Q: What is the target, and where is its binding site?

A: It is a putative lipoprotein from Teredinibacter turnerae. The site spans a partly hydrophobic helical surface and neighboring loops, with acidic residues on one side and arginines on the other.

Q: The target sequence is: MRWYFAMSLVISLTACGGNTKQDLTCSGEDARKQWYQRGYDTAMAGDNIRTFEKLKEQCGDPMARETRTAFIDGYTQGALEFCTYDKGYSLGYENFDMPSVCPFEIRADFVKGYRDGSLAYMDQIKRFEKAQDDFTDEAERAKRINDANRARQSAR

The starting design, a 68-residue minibinder, is: EPPSPLERLLVHLQKLLALKIAKGGDDVTVSLEENDPDAKLSIADLRDNIRIARRAIVFHKRLYKIFD

Predicted structure:
């Protein structure tokens, strides 16, 4: 916990369907707050800043400068919270592809974490394979003992 | 004209670091404000947060230039 920022959890329901146009409000005080949240959510999802251009295409009104600034501010905050050693480690350990959200200026800790987590993932796989080999060897040993016992009982 | 929230945070952390060093290092809890959430940070943590804040300021300014 080296960076102190409040975090809000938003649960979104995914709707399946064809392409749906949405007219977003891109000016005014309510738009400023919404676009801050959109910026924050974009970064926390691991999405690149270029997502902004796709969202901007959905504006029903011309985008105000304050709205664009709010998105940038929110994205910056989300990137600071996402681009940490711990987040990178978690993604590497879970064997996810490395997201491209982290800009050069704040990427180093995240990339180090991702590489460390990926190495831990690979180590876990090796340990699992060894445990399987050991179990198979034990089963084969038990079979040899059983076969020898049966052979002993059949002999005179 | 006014400093950004990140610039204010940087100055706050720098003042805490200077005060903590002057008061005898990590054995002392120092604060600049009531209920200061950064008062518990070690010297090493303060230096790390300052490093991150400086880079975040550079990144934030770069985004403004991109979106001009």
């Amino acid at each position: 916990m080296r960076w102190y920022f409040a975090m809000s959890l938003v649960i979104s329901l995914t709707a399946c369907g064809g392409n749906t146009k949405q007219d977003l409000t891109c000016s005014g005080e309510d738009a400023r707050k919404q676009w801050y949240q959109r910026g924050y959510d974009t970064a926390m999802a691991g999405d690149n800043i270029r997502t902004f251009e796709k969202l901007k295409e959905q504006c029903g009104d011309p985008m105000a400068r304050e709205t664009r600034t709010a998105f940038i501010d929110g994205y910056t905050q989300g990137a600071l919270e996402f681009c940490t050693y711990d987040k990178g480690y978690s993604l590497g350990y879970e064997n996810f592809d490395m997201p491209s959200v982290c800009p050069f200026e704040i990427r180093a800790d995240f990339v180090k974490g991702y590489r460390d987590g990926s190495l831990a993932y690979m180590d876990q796989i090796k340990r699992f394979e060894k445990a399987q080999d050991d179990f198979t060897d034990e089963a084969e040993r038990a079979k040899r003992i059983n076969d020898a016992n049966r052979a002993r009982q059949s002999a005179r | 004209e006014p400093p950004s929230p990140l610039e204010r945070l940087l100055v706050h952390l720098q003042k805490l670091l200077a005060l903590k060093i002057a008061k005898g290092g990590d054995d002392v809890t120092v604060s600049l404000e009531e209920n200061d959430p950064d008062a518990k940070l070690s010297i090493a943590d303060l230096r790390d947060n300052i490093r991150i804040a400086r880079r975040a300021i550079v990144f934030h300014k770069r985004l403004y230039k991109i979106f001009d």

How are its variants judged?

A: Each trial makes substitutions in the binder and is compared with the parent, the best design so far. Every structure and every gain, loss or tie is computed rather than measured.

Q: Binder R62 forms a salt bridge with target E105, while Y64 rests on target T69 and I72 and hydrogen-bonds to D73. What is the expected affinity change for R62Y with Y64V?

A: A decrease, with no reliable pose. Losing the charge pair is a plausible cause, though the two substitutions cannot be separated.

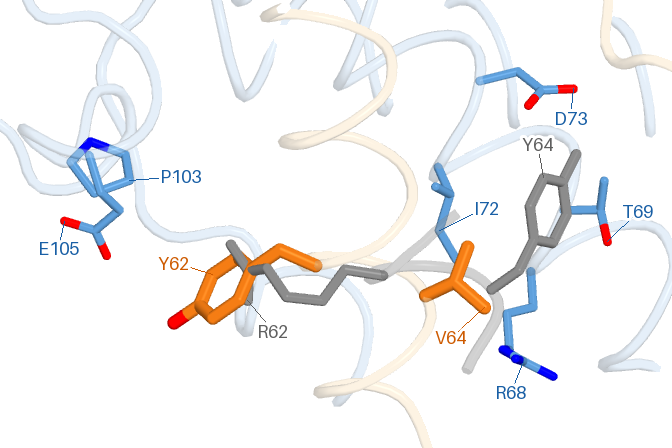
R62Y and Y64V near target T69, I72, D73 and E105, with old side chains gray, new ones orange and target residues blue. Throughout, dashed lines are the polar contacts of just the one model drawn; the description keeps to bonds found in a majority of the models.

Q: Binder L41, in a loop, has no lasting contact; R55, in helix 2, lies against target E105 and hydrogen-bonds to its backbone. True or false: L41E with R55K is predicted to bind less tightly than the parent.

A: True. No dependable pose emerges, so contacts cannot explain the loss.

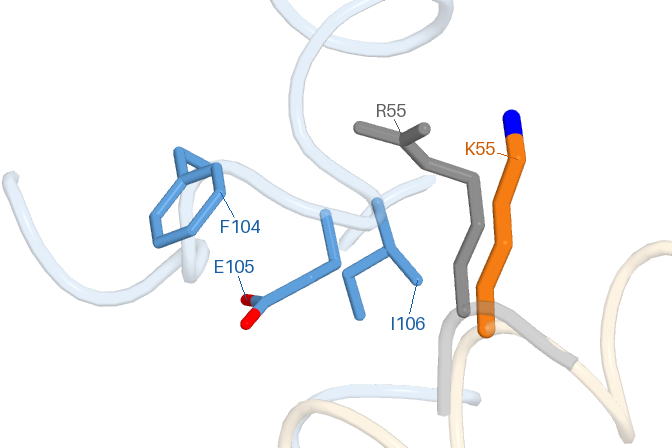
R55K beside target F104, E105 and I106.

Q: Binder loop residue P37 has no regular partner, while F59 in helix 2 sits among target Y75, T76, P103 and E105. Does P37W with F59N leave predicted binding unchanged?

A: No, it goes down, and the binder's placement becomes uncertain. A small, polar asparagine probably cannot replace the ring's packing, although P37W may contribute.

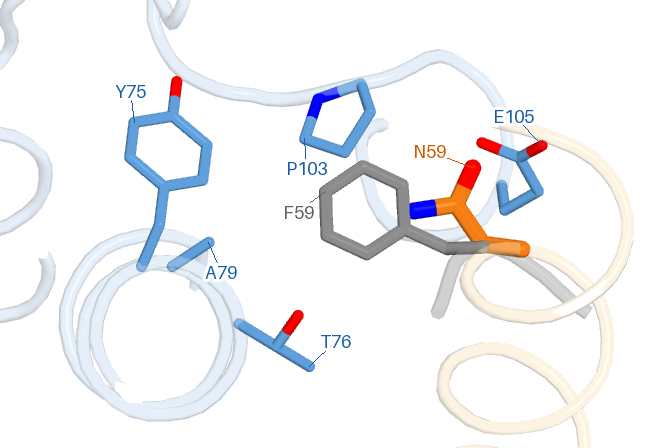
F59N, overlaid on the parent's pose, among target Y75, T76, P103 and E105.

Q: Binder R55 contacts target E105, and the terminal D68 grazes target R68. What affinity change is expected for R55G with D68N?

A: An increase, making this the parent. G55 only brushes target E105 and I106, while N68 meets target R65 and hydrogen-bonds to R68. The pose shifts: binder H60 gains target I72, binder I52 leaves target W3, and binder Y64 trades target I72 and D73 for a hydrogen bond to R65. Either the new terminal contacts or the reseating could explain the gain.

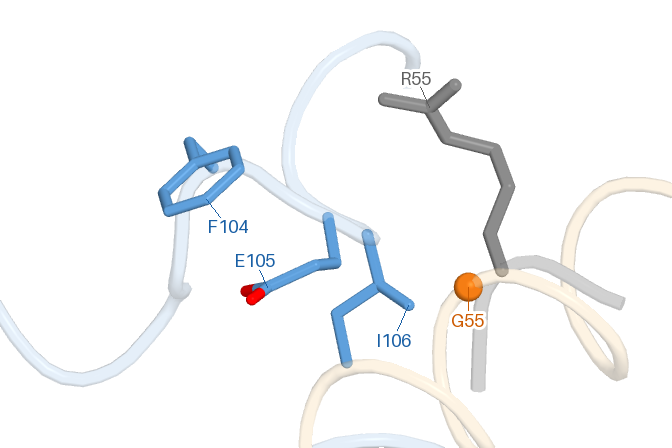
R55G beside target F104, E105 and I106.

Q: Binder I52 touches target M1; F67 nestles against target I49, F52, R68 and I72. True or false: I52M with F67V weakens predicted binding.

A: False; it is roughly equal, and the parent stays. M52 reaches target L80 and I106, while V67 keeps target I72 and a backbone hydrogen bond to R68. Methionine's added packing may offset the lost ring.

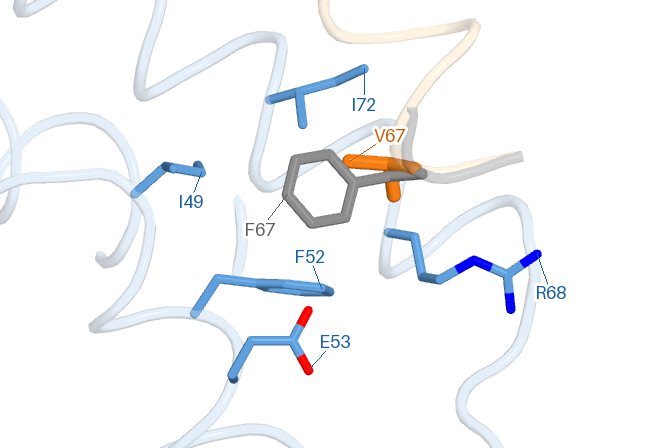
F67V near target I49, F52, R68 and I72.

Q: Binder F59 lies between target Y75, T76, P103 and E105, and R62 pairs with that glutamate. Does F59M with R62L leave modelled binding unchanged?

A: No, it falls sharply, without a credible pose. Removing aromatic packing and a salt bridge together probably undermines the grip around target E105.

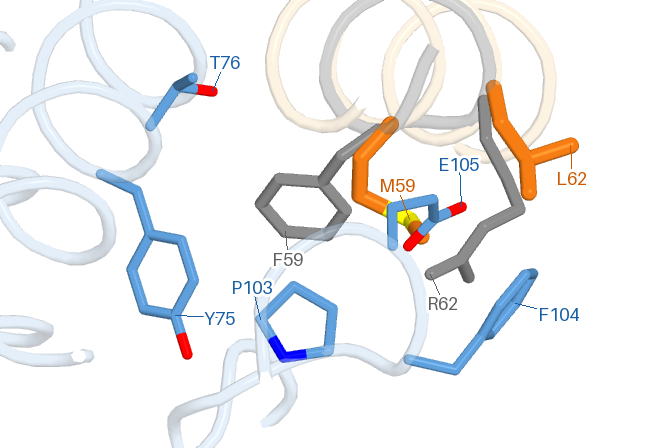
F59M and R62L, overlaid on the parent's pose, near target Y75, T76, P103 and E105.

Q: Binder R51 forms a salt bridge with target D109, and N68 contacts target R65 and R68. What is the expected affinity change for R51Q with N68E?

A: A large decrease, with the pose unresolved. Glutamate would seem to suit the nearby arginines, which casts suspicion on the lost salt bridge, but neither substitution is tested alone.

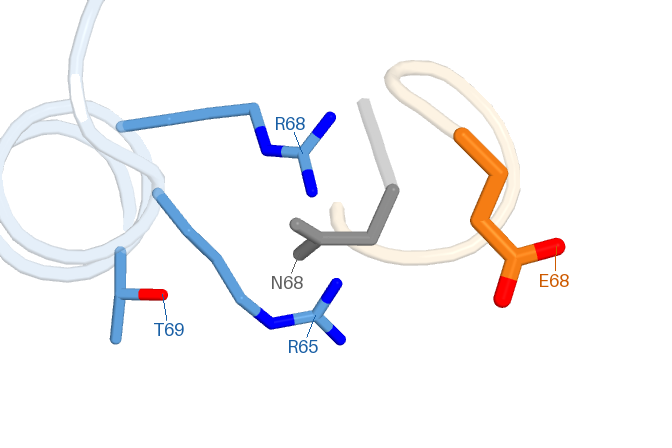
N68E near target R65, R68 and T69.

Q: Binder loop residue D38 has no stable contact, while N68 leans on target R65 and hydrogen-bonds to R68. True or false: D38Y with N68Q is predicted to bind less tightly.

A: False; it is about level, so neither is kept. Y38 reaches target Y4, and Q68 hydrogen-bonds to target R65, which loses its bond to binder Y64. Binder N49 and I52 also meet target W3. The gains and losses may cancel.

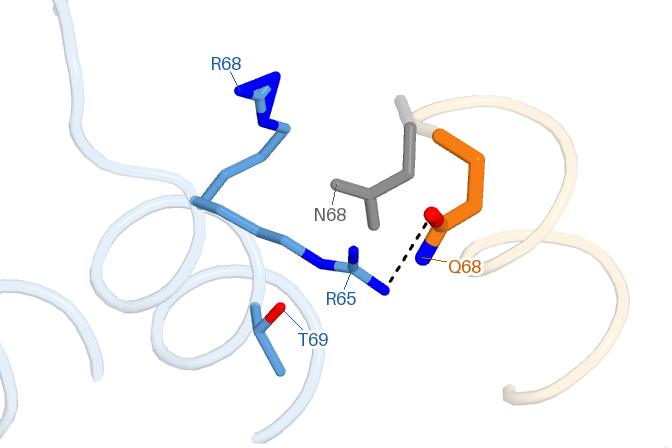
N68Q near target R65, R68 and T69.

Q: Binder F59 occupies the patch around target Y75 and P103, and F67 the one around target I49 and F52. Does F59H with F67L leave computed binding unchanged?

A: No, it drops steeply, and no trustworthy pose remains. Since valine at binder position 67 is tolerated alongside I52M, the more polar histidine at 59 is the likelier cause.

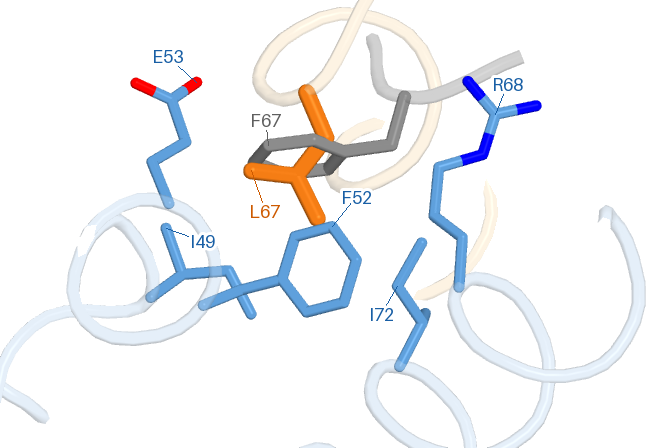
F67L near target I49, F52, R68 and I72.

Q: Binder N68 engages target R65 and R68. What affinity change is expected for N68W alone?

A: A decrease. Tryptophan spreads across target R65, R68, T69 and I72, but target R68 loses its hydrogen bonds to the asparagine and to the backbone of binder F67. Broader packing apparently cannot repay those polar contacts.

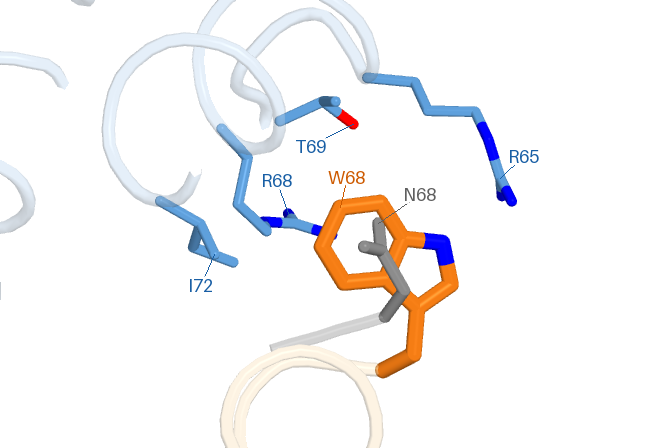
N68W against target R65, R68, T69 and I72.

Q: Binder D38 lacks a steady partner, and N68 hydrogen-bonds to target R68. True or false: D38I with N68Q lowers predicted affinity.

A: False; it is much the same, and the parent stands. I38 rests on target Y4, while Q68 only skims target R65 and R68. The loop contact may compensate for a looser terminus.

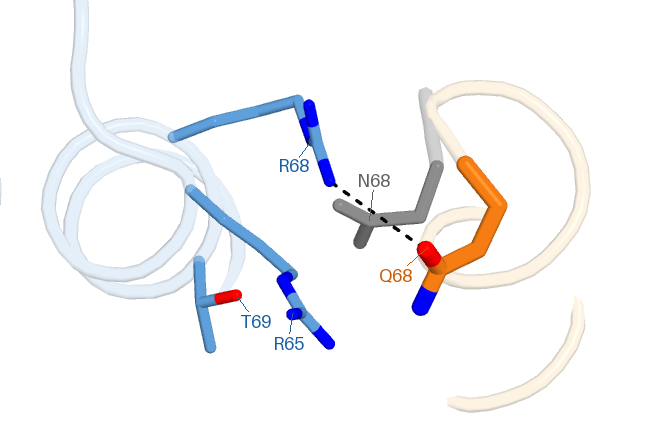
N68Q beside target R65, R68 and T69.

Q: Binder P37 makes no lasting contact, while N68 meets target R65 and R68. Does P37S with N68S leave predicted binding unchanged?

A: No, it goes down. S37 finds no partner, S68 hardly reaches target R68, and binder Y64 loses its bond to target R65. Serine may be too short, though replacing proline could also loosen the loop.

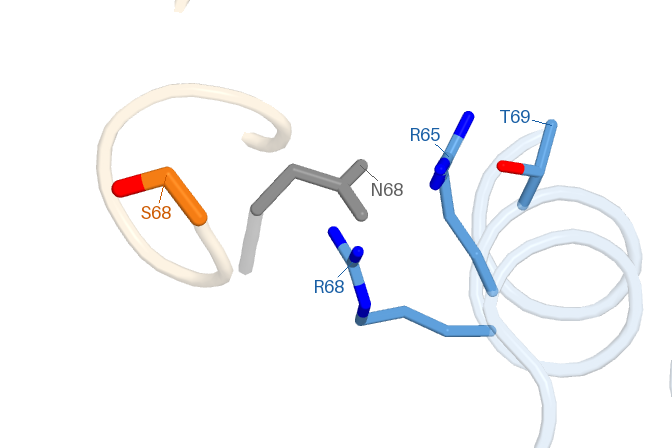
N68S near target R65, R68 and T69.

Q: Binder P5, in helix 1, has no consistent target contact. What is the expected affinity change for P5F?

A: None to speak of, so it is not carried forward. The ring touches target Q77, a polar side chain that probably offers little hydrophobic burial.

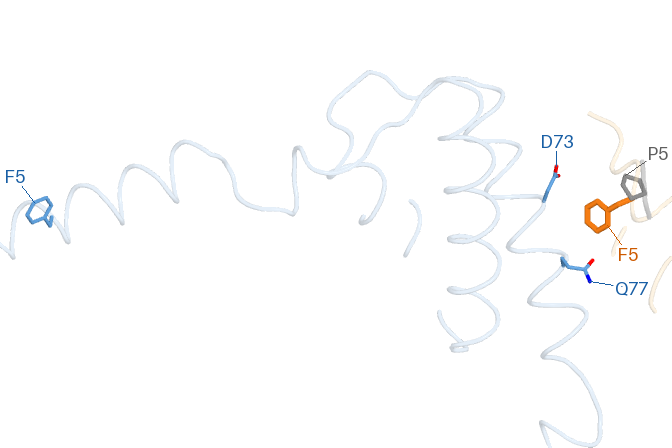
Binder P5F near the target's F5, D73 and Q77.

Q: Binder R51 and R62 pair with target D109 and E105, respectively. True or false: R51H with R62Y is expected to bind less tightly.

A: True, far less tightly, with no settled pose. Tyrosine is neutral and histidine mostly so, suggesting that this acidic region needs positive partners.

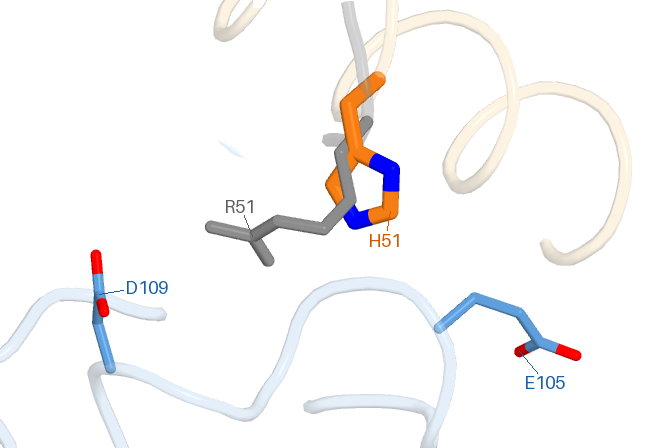
R51H near target E105 and D109.

Q: Binder L6, in helix 1, just brushes target T76 and L80. Does L6F leave modelled binding unchanged?

A: No, it goes up, and this becomes the parent. F6 lies against target D73, T76, Q77 and L80. The larger ring likely fills space along the target helix that leucine leaves open.

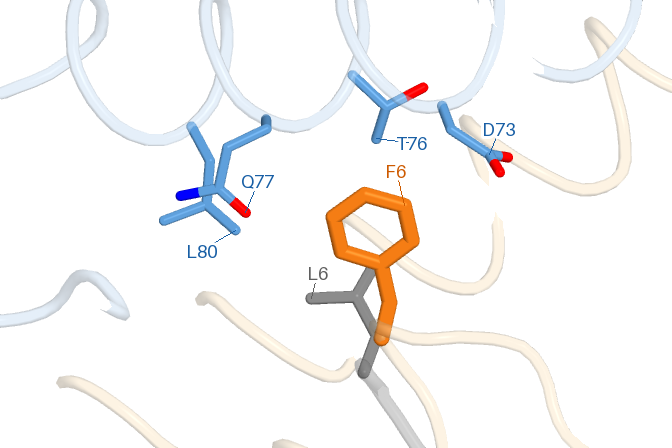
L6F against target D73, T76, Q77 and L80.

Q: Binder D38 has no regular contact; Y64 touches target T69 and hydrogen-bonds to R65. What affinity change is expected for D38F with Y64I?

A: An increase, and both are kept. F38 has no steady partner, while I64 fits against target T69 and I72. Binder N68 gains a hydrogen bond to target T69, though binder I52 and F67 lose packing on target L80 and R68, respectively. The contacts suggest that compact isoleucine suits this spot, but D38F may share the credit.

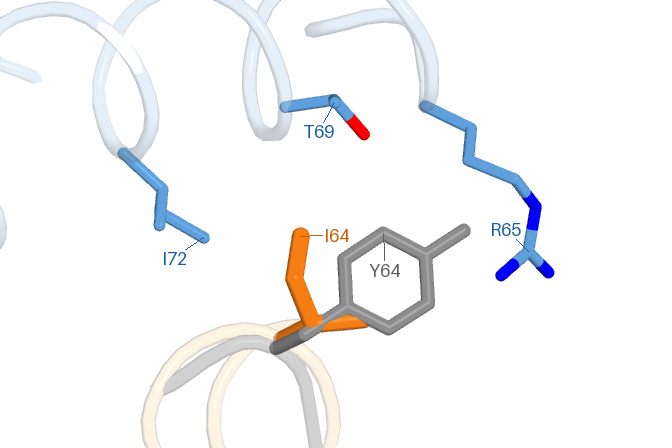
Y64I near target R65, T69 and I72.

Q: Which design ranks highest overall?

A: The one carrying L6F, D38F, R55G, Y64I and D68N, predicted to bind far better than the start, with a confidently modelled interface. Its sequence is: EPPSPFERLLVHLQKLLALKIAKGGDDVTVSLEENDPFAKLSIADLRDNIRIARGAIVFHKRLIKIFN

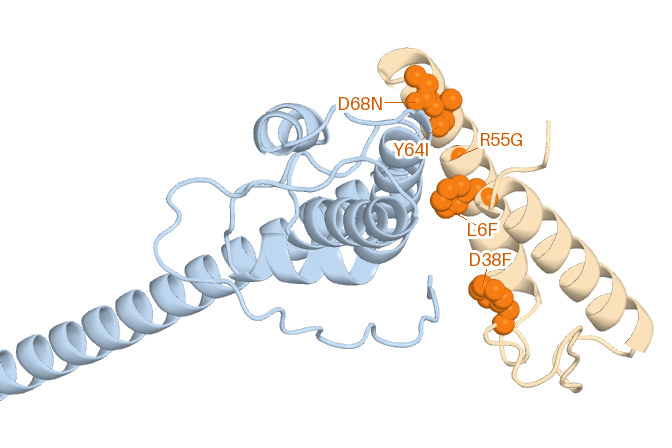
The whole final complex, with the target pale blue, the binder pale orange and side chains that differ from the start as orange spheres.

Q: What does this target want from a binder?

A: The predictions favor an interface carried by helix 2. Binder R51 and R62 supply positive charge for target D109 and E105, and binder F59 sets a nonpolar ring against target Y75 and P103. Binder H60, never varied, hydrogen-bonds to target D73. Hydrophobic binder residues L63, I64 and F67 gather around target I72, and helix 1 adds F6 against target T76 and L80. At the binder's end, a hydrogen-bonding asparagine suits target R68 and T69.

The predictions argue against tryptophan at binder position 68. They also discourage replacing binder R51, F59 or R62, though that evidence comes entirely from paired substitutions.